# Editing a nanobody against ubiquitin-related modifier 1

The target was a ubiquitin-related modifier 1 homolog from Eumetazoa: MADKLKISIQFSGGAELLFNKVKEHDVVLPKDEKPWNIKRLLVWIKDNLLKERPELFVQGESVRPGILVLINEVDWELMGELDYELQENDSIVFISTLHGG

The starting binder was a 126-residue nanobody: EVQLVESGGGLVQAGGSLRLFCAASGFTFSKKSMAWLRQAPGKRREWVADIDRGGNTYYADSVKDRFTISRDNAKNTVSLQMNSLKPEDTAIYFCARLLGRSAHGSYYYEALIDYWGQGTQVTVSS

Co-folded model of the target and the binder:
Amino acid sequence: MADKLKISIQFSGGAELLFNKVKEHDVVLPKDEKPWNIKRLLVWIKDNLLKERPELFVQGESVRPGILVLINEVDWELMGELDYELQENDSIVFISTLHGG
Amino acid sequence: EVQLVESGGGLVQAGGSLRLFCAASGFTFSKKSMAWLRQAPGKRREWVADIDRGGNTYYADSVKDRFTISRDNAKNTVSLQMNSLKPEDTAIYFCARLLGRSAHGSYYYEALIDYWGQGTQVTVSS
Repeated sequence: MADKLKISIQFSGGAELLFNKVKEHDVVLPKDEKPWNIKRLLVWIKDNLLKERPELFVQGESVRPGILVLINEVDWELMGELDYELQENDSIVFISTLHGG
Repeated sequence: EVQLVESGGGLVQAGGSLRLFCAASGFTFSKKSMAWLRQAPGKRREWVADIDRGGNTYYADSVKDRFTISRDNAKNTVSLQMNSLKPEDTAIYFCARLLGRSAHGSYYYEALIDYWGQGTQVTVSS
């Protein structure tokens, strides 16, 4: 049987509106042969949590420009971005910084 | 429920000192970065200082070497020691909880704040 990977996901800055206004999500991912990185997580989020307007959250394989990503309070730019491999009890935060129109 | 309650503000003469405190509740304090911001009359809110969960501290240039941020994880408090106060330091000071730090500094700073306190007034007379 595959092990499980437990993480927390938080949406802020208005991004939570795309997720029925739910800011915090405790998530259990099924482990398999393929490692979980942020790229794979984004697909999972789109398929399992996202309620509307996917173009406001994802663009291509990544987050839409203007979304900040924090891994355990550290900017993902310092952690390998899409290639960061998730660890048990990681905290992933997505913050929309889009303003104007 | 997350609560941040500031105290320690007041009236002080230029050159004097004050110490602000922020009592935090409703979350695991030791695992969160905390900040102080201030808003002077007629100005936008500005970042003053923050302290991460490991105790690393960061300061705005305007307060560097005069202000010291610290935290006490046993008492769930963050404090701001303010020395050599100037009339320009007159503002409402807010305690804030941070989601983290951006690699690109202060440009998106307010987006990194998920909870604010009500503020405490500091008035520095000349």

The site on the target comprised a strand surface (Gln10, Ser12, Leu68, Leu70, Val93, Ile95), loop residues (Glu73, Val74, Asp75, Thr97) and a piece of helix (Glu77, Leu78). All structures and binding effects here were computed, and none were measured.

At the start, the binder's Ser33 in CDR1 hydrogen-bonded to target Glu73. In CDR3, Arg101 through His104 hydrogen-bonded along target Glu73, Asp75 and Glu77, Leu99 rested on target Val93 and Ile95, and Tyr108 lay against target Leu68 and Thr97.

Numbering runs sequentially along each chain rather than by an antibody scheme, and residues belong to the binder unless marked as the target's. Each step began from the best design so far, which I call the working design.

## Step 1: Ser33 and Ala103

The binder was modified with tyrosine in place of Ser33 and lysine in place of Ala103, and its predicted affinity fell sharply. Ser33 had bonded to target Glu73, while Ala103 had nestled against target Asp75, bonding through its backbone. The variant could not be placed reliably. Lysine might seem suited to an acidic patch, but either larger side chain may have crowded a close approach.

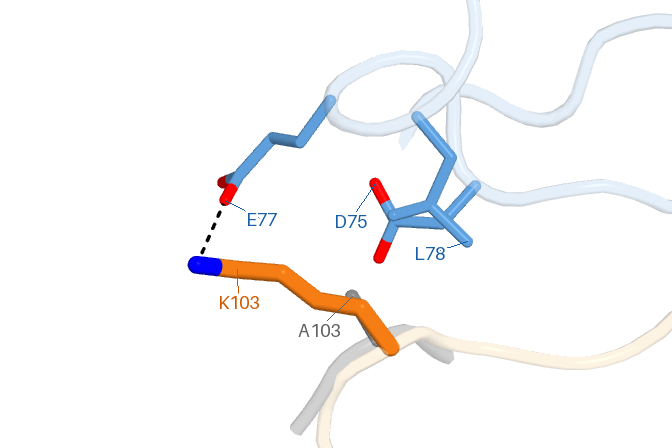
Lysine (orange) in place of Ala103 (gray), with target Asp75, Glu77 and Leu78 in blue. In every panel, a dashed line is a polar contact in that particular model; a bond that most other predictions lack is treated as absent in the text.

## Step 2: Lys32 and Leu99

For this binder, tyrosine in place of Lys32 and isoleucine in place of Leu99 greatly hindered predicted binding. Lys32, in CDR1, had only grazed target Glu73, whereas Leu99 had sat on target Val93 and Ile95. Isoleucine branches closer to the backbone and may have fitted less well, but no dependable binding mode emerged to show it.

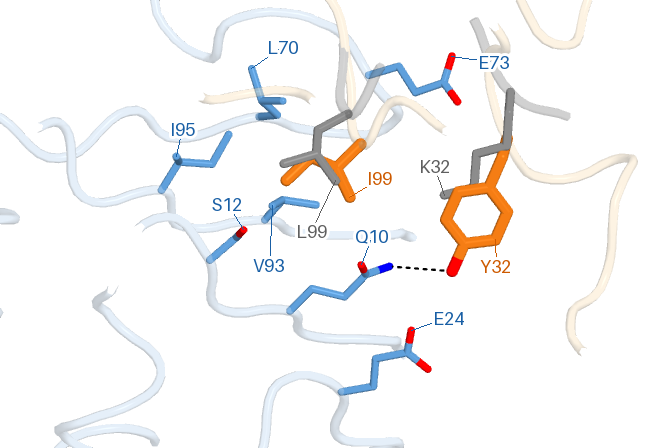
Isoleucine in place of Leu99 and tyrosine in place of Lys32, with target Glu73, Val93 and Ile95.

## Step 3: Asp52 and Ser102

Asparagine in place of Asp52 and leucine in place of Ser102 were predicted, relative to the working design, to benefit binding. Position 52, in CDR2, made no lasting contact before or after. Position 102 traded a hydrogen bond to target Asp75 for packing against target Leu68, and Ala103 gained contact with target Leu78. Burying more hydrophobic surface was the likeliest explanation, although neither edit was tested alone. Both were carried forward.

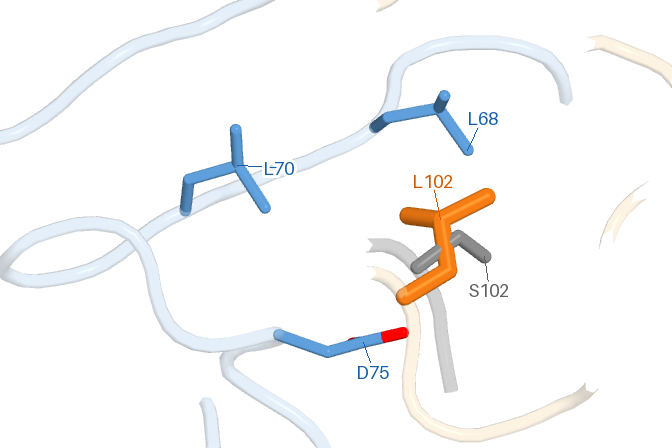
Leucine in place of Ser102, with target Leu68, Leu70 and Asp75.

## Step 4: Ser33 and Leu99

I'd call threonine in place of Ser33 with aspartate in place of Leu99 a heavy loser for predicted binding. Ser33 had been bonding to target Glu73, now through a backbone hydrogen bond as well, and Leu99 had covered target Val93 and Ile95. The variant found no convincing fit. A carboxylate is costly to bury against hydrophobic residues, and threonine's extra methyl may also have interfered.

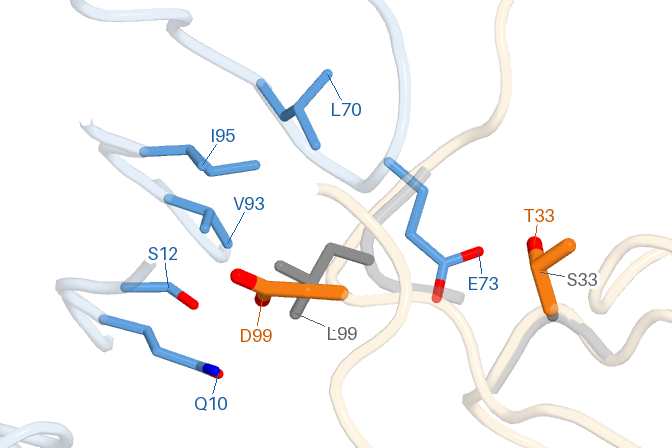
Aspartate in place of Leu99 and threonine in place of Ser33, overlaid on the earlier pose, with target Glu73, Val93 and Ile95.

## Step 5: Lys32 and Arg53

With alanine in place of Lys32 and asparagine in place of Arg53, computed affinity fell. Both original residues had brushed target Glu73. Ala32 still did, but Asn53 in CDR2 had no regular contact, and Leu99 lost its packing against target Val93. Removing positive charge near an acidic loop may have mattered more than those faint contacts suggested.

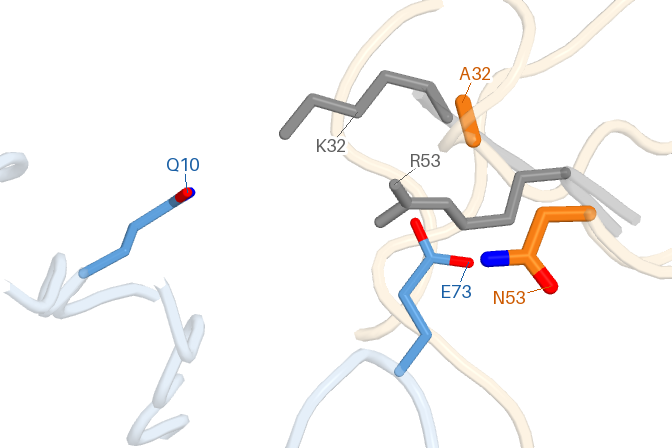
Alanine in place of Lys32 and asparagine in place of Arg53, with target Gln10 and Glu73.

## Step 6: Ser33 and Ala103

Leucine in place of Ser33 and arginine in place of Ala103 severely hindered modelled binding. Ser33 had bonded to target Glu73, and Ala103 had fitted against target Asp75, Glu77 and Leu78. Afterward, the binder's placement was uncertain. Leucine has no hydroxyl to offer, and arginine probably needed more room than alanine's niche allowed.

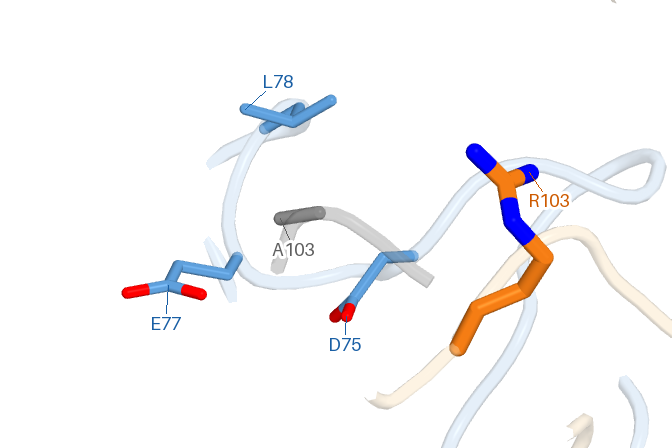
Arginine in place of Ala103, overlaid on the earlier pose, with target Asp75, Glu77 and Leu78.

## Step 7: Lys32 and Gly100

Leucine in place of Lys32 and tyrosine in place of Gly100 were predicted to be highly detrimental. Lys32 had skimmed target Glu73, and Gly100, in CDR3, had lightly met target Leu70 and Glu73. No trustworthy complex resulted. Light contact need not mean spare room, since glycine can allow a tight approach or an unusual backbone bend.

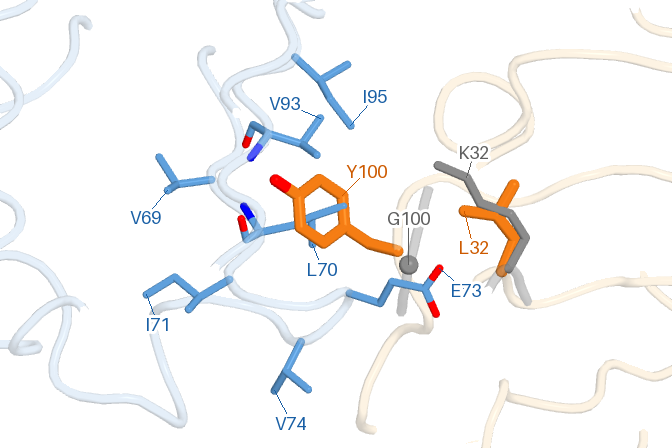
Tyrosine in place of Gly100 and leucine in place of Lys32, overlaid on the earlier pose, with target Leu70 and Glu73.

## Step 8: Arg53 and Gly100

I'd rate lysine in place of Arg53 with tryptophan in place of Gly100 a big loser for expected binding. Both original residues had lain at the edge of target Glu73, and the variant had no well-defined position on the target. Because lysine preserved the charge, I suspected the bulky tryptophan more.

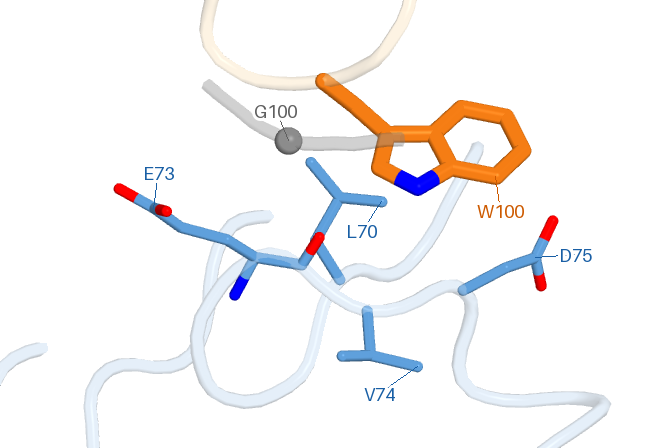
Tryptophan in place of Gly100, with target Leu70, Glu73, Val74 and Asp75.

## Step 9: Lys32 and Arg53

The binder received glycine in place of Lys32 and phenylalanine in place of Arg53, and its predicted affinity dropped steeply. Phe53 packed against target Glu73, which arginine had only grazed, but Gly32 fell out of contact and the backbone hydrogen bond between Ser33 and target Glu73 disappeared. A ring against a carboxylate was probably poor compensation for that bond and the lost positive charges.

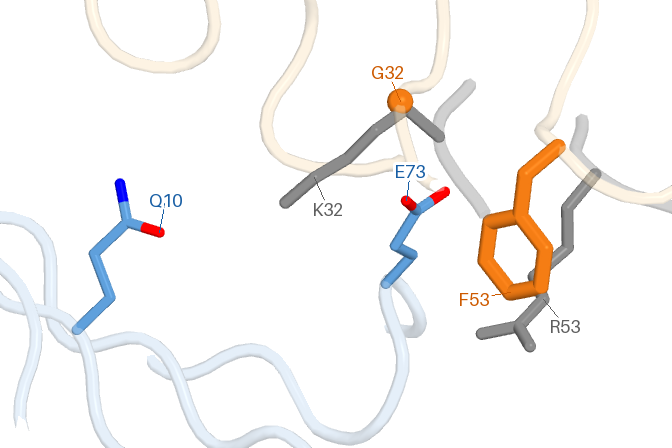
Phenylalanine in place of Arg53 and glycine in place of Lys32, with target Gln10 and Glu73.

## Step 10: Gly100 and Leu102

For this binder, lysine in place of Gly100 and tryptophan in place of Leu102 badly hurt computed binding. Gly100 had lain near target Leu70 and Glu73, and Leu102 against target Leu68. No credible arrangement replaced those contacts. Added bulk at either position may have outweighed any attraction between lysine and the acidic loop.

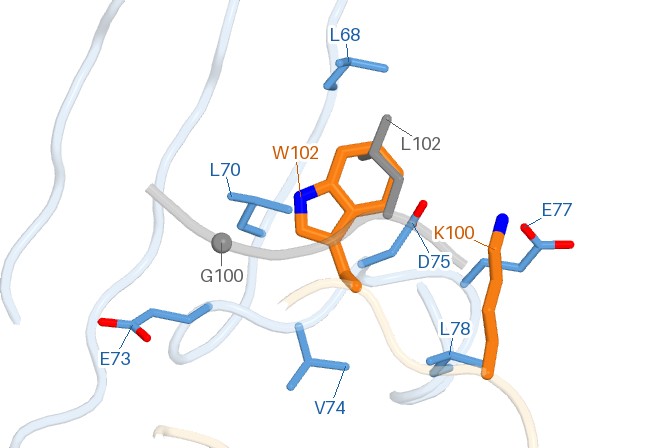
Tryptophan in place of Leu102 and lysine in place of Gly100, with target Leu68, Leu70, Glu73 and Asp75.

## Step 11: Tyr107 and Tyr109

Glycine in place of Tyr107 and histidine in place of Tyr109 were expected, relative to the working design, to benefit binding. Neither CDR3 tyrosine had engaged the target consistently. Gly107 did not either, but His109 settled against target Thr97. The smaller ring may have fitted better, or glycine may have freed the loop to bring it there. Both edits joined the working design.

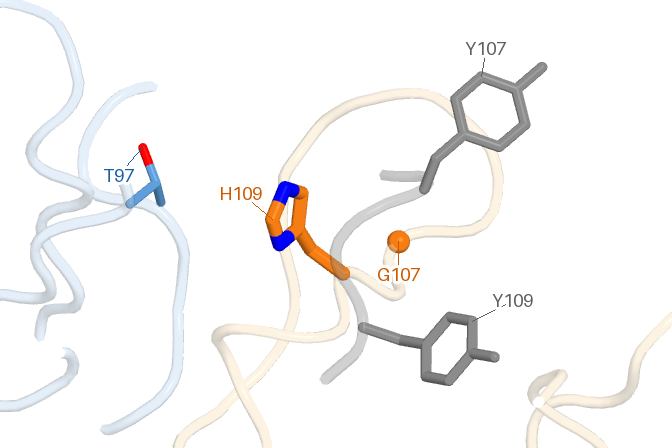
Histidine in place of Tyr109 and glycine in place of Tyr107, with target Thr97.

## Step 12: Gly100 and Arg101

I'd call glutamate in place of Gly100 with phenylalanine in place of Arg101 a major loser for predicted binding. Next to the lightly touching Gly100, Arg101 had paired its backbone with those of target Glu73 and Asp75. The variant could not be positioned with confidence. Besides adding a side chain at position 100, the edits made the loop more negative, which probably repelled the acidic patch.

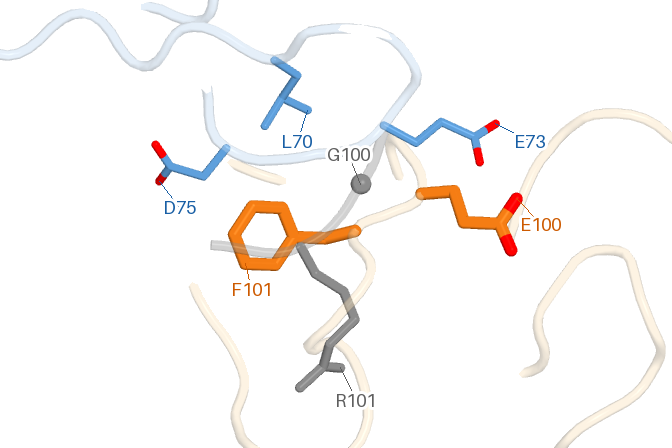
Phenylalanine in place of Arg101 and glutamate in place of Gly100, with target Leu70, Glu73 and Asp75.

## Step 13: Arg101 and Leu102

With histidine in place of Arg101 and lysine in place of Leu102, modelled affinity fell a long way. His101 kept the backbone bonds to target Glu73 and Asp75, and Lys102 still lay on target Leu68, so the contacts did not explain the loss. Moving a positive charge from beside the acidic loop onto a hydrophobic spot was one possible cause.

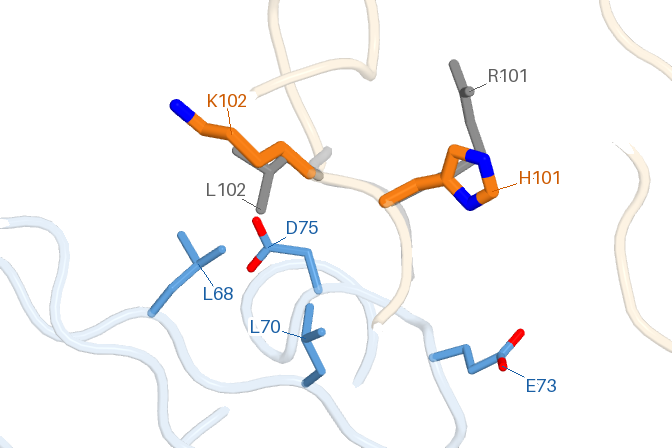
Histidine in place of Arg101 and lysine in place of Leu102, with target Leu68, Glu73 and Asp75.

## Step 14: Lys31 and Leu99

Tyrosine in place of Lys31 and isoleucine in place of Leu99 strongly hindered predicted binding. Position 31, in CDR1, brushed target Glu73 either way. Ile99 retained contact with target Val93 and Ile95 and even added target Leu70, so nothing in the contacts accounted for the result. The lost charge or isoleucine's different shape could have been responsible.

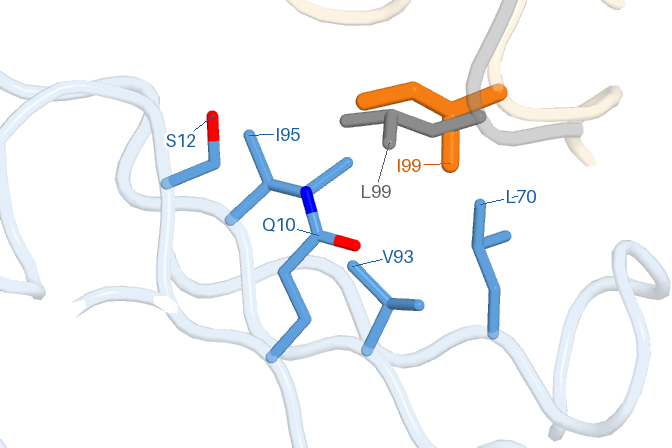
Isoleucine in place of Leu99, with target Leu70, Val93 and Ile95.

## Step 15: Ala103 and His104

Methionine in place of Ala103 and tyrosine in place of His104 were computed to be very detrimental to binding. Met103 kept the backbone bond to target Asp75 and the packing against target Asp75, Glu77 and Leu78. Tyr104, like histidine, bonded to and rested on target Glu77. These unchanged contacts left the loss unexplained, though larger residues may have strained the fit.

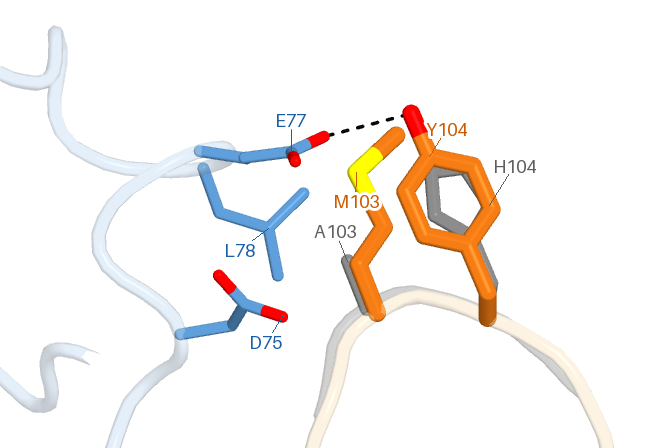
Methionine in place of Ala103 and tyrosine in place of His104, with target Asp75, Glu77 and Leu78.

## Step 16: Lys32 and Ser106

I'd judge tyrosine in place of Lys32 with glycine in place of Ser106 a loser for predicted binding. Tyr32 grazed target Glu73 as lysine had, and position 106 in CDR3 still had no persistent contact. Leu99, however, slipped off target Val93, as in step 5. Both steps removed Lys32, hinting that it helped seat the binder.

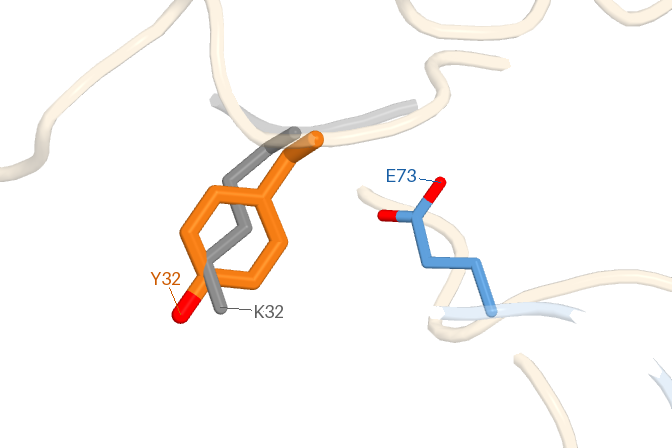
Tyrosine in place of Lys32, with target Glu73.

## Step 17: Ser33 and Leu99

The binder was given glycine in place of Ser33 and isoleucine in place of Leu99, and its expected affinity fell sharply. Gly33 lost the hydrogen bond to target Glu73, while Ile99 met target Leu70 and Ile95 but no longer target Val93. Glycine could hardly have caused crowding, so the missing hydroxyl and the shifted packing were the plausible causes.

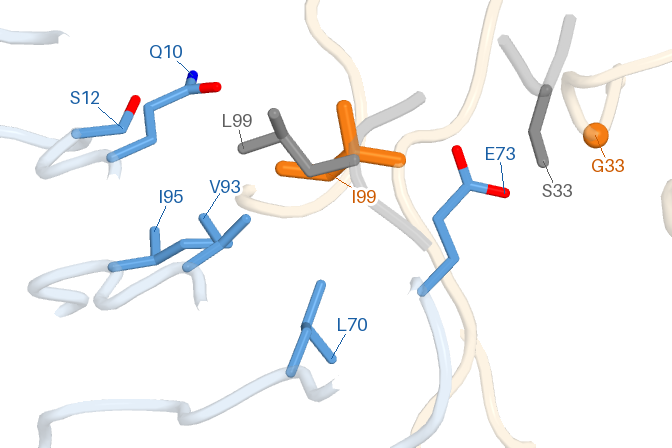
Isoleucine in place of Leu99 and glycine in place of Ser33, with target Leu70, Glu73, Val93 and Ile95.

## Step 18: Gly100 and Asp114

For this binder, tyrosine in place of Gly100 and asparagine in place of Asp114 greatly weakened modelled binding. Gly100 had skimmed target Leu70 and Glu73, and Asp114, late in CDR3, had just reached target Gln10. No reliable binding mode emerged, echoing step 7, where the same tyrosine had a different partner edit.

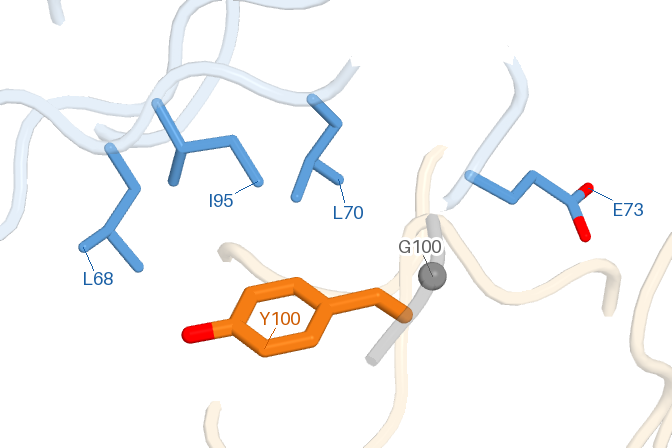
Tyrosine in place of Gly100, with target Leu68, Leu70, Glu73 and Ile95.

## Step 19: Gly100 and Ala111

Isoleucine in place of Gly100 and glycine in place of Ala111 were predicted to bind far worse than the working design. Ala111, in CDR3, had lightly touched target Leu68, Ile95 and Thr97, and the variant's placement was unresolved. A branched residue at position 100 probably crowded target Leu70 and Glu73 or distorted the loop, while Gly111 may have loosened it.

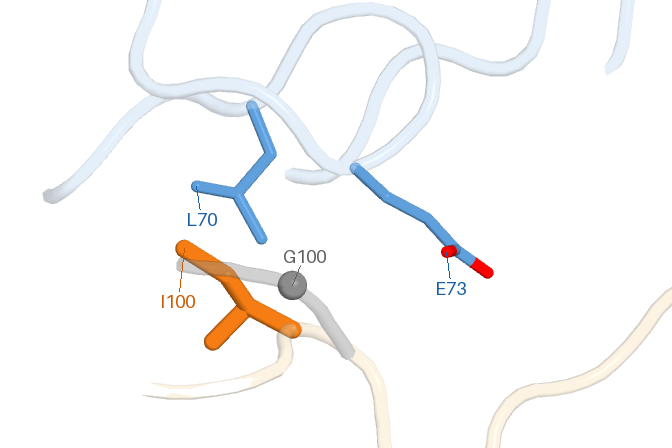
Isoleucine in place of Gly100, with target Leu70 and Glu73.

## The resulting design

The best design overall came from step 11: EVQLVESGGGLVQAGGSLRLFCAASGFTFSKKSMAWLRQAPGKRREWVADINRGGNTYYADSVKDRFTISRDNAKNTVSLQMNSLKPEDTAIYFCARLLGRLAHGSGYHEALIDYWGQGTQVTVSS

It carried asparagine in place of Asp52, leucine in place of Ser102, glycine in place of Tyr107 and histidine in place of Tyr109. It was predicted to bind far better than the start, with moderate confidence in the modelled interface.

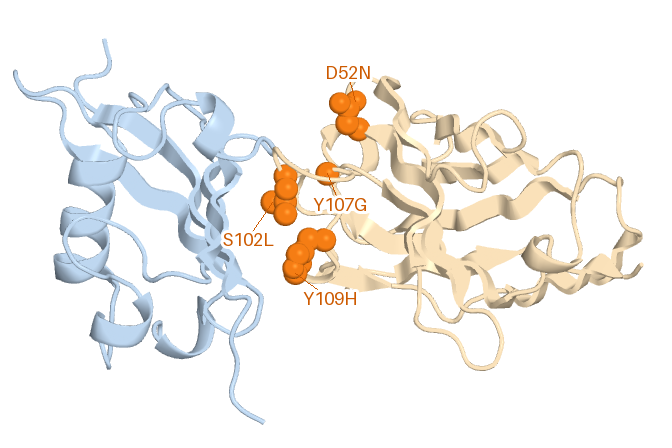
The whole final complex, with the target pale blue, the binder pale orange and side chains that differ from the start as orange spheres.

## What this target wants from a binder

The predictions favored a CDR3 that followed the target's acidic stretch while covering the hydrophobic surface nearby. Leu99 lay on target Val93 and Ile95, and Leu102 on target Leu68. Arg101 paired backbones with target Glu73 and Asp75, and a small Ala103 fitted against target Asp75, Glu77 and Leu78. Around them, the favored residues were polar: Ser33 for target Glu73, His104 for target Glu77 and His109, introduced together with Gly107, for target Thr97.

The predictions also favored glycine at position 100, since every variant that replaced it lacked a dependable fit, and positive residues at 31, 32, 53 and 101. They disfavored replacing Ser33, enlarging Ala103, isoleucine or aspartate at 99, and tryptophan or lysine at 102. Because edits always came in pairs, each preference is an inference, strongest where it recurred with different partners.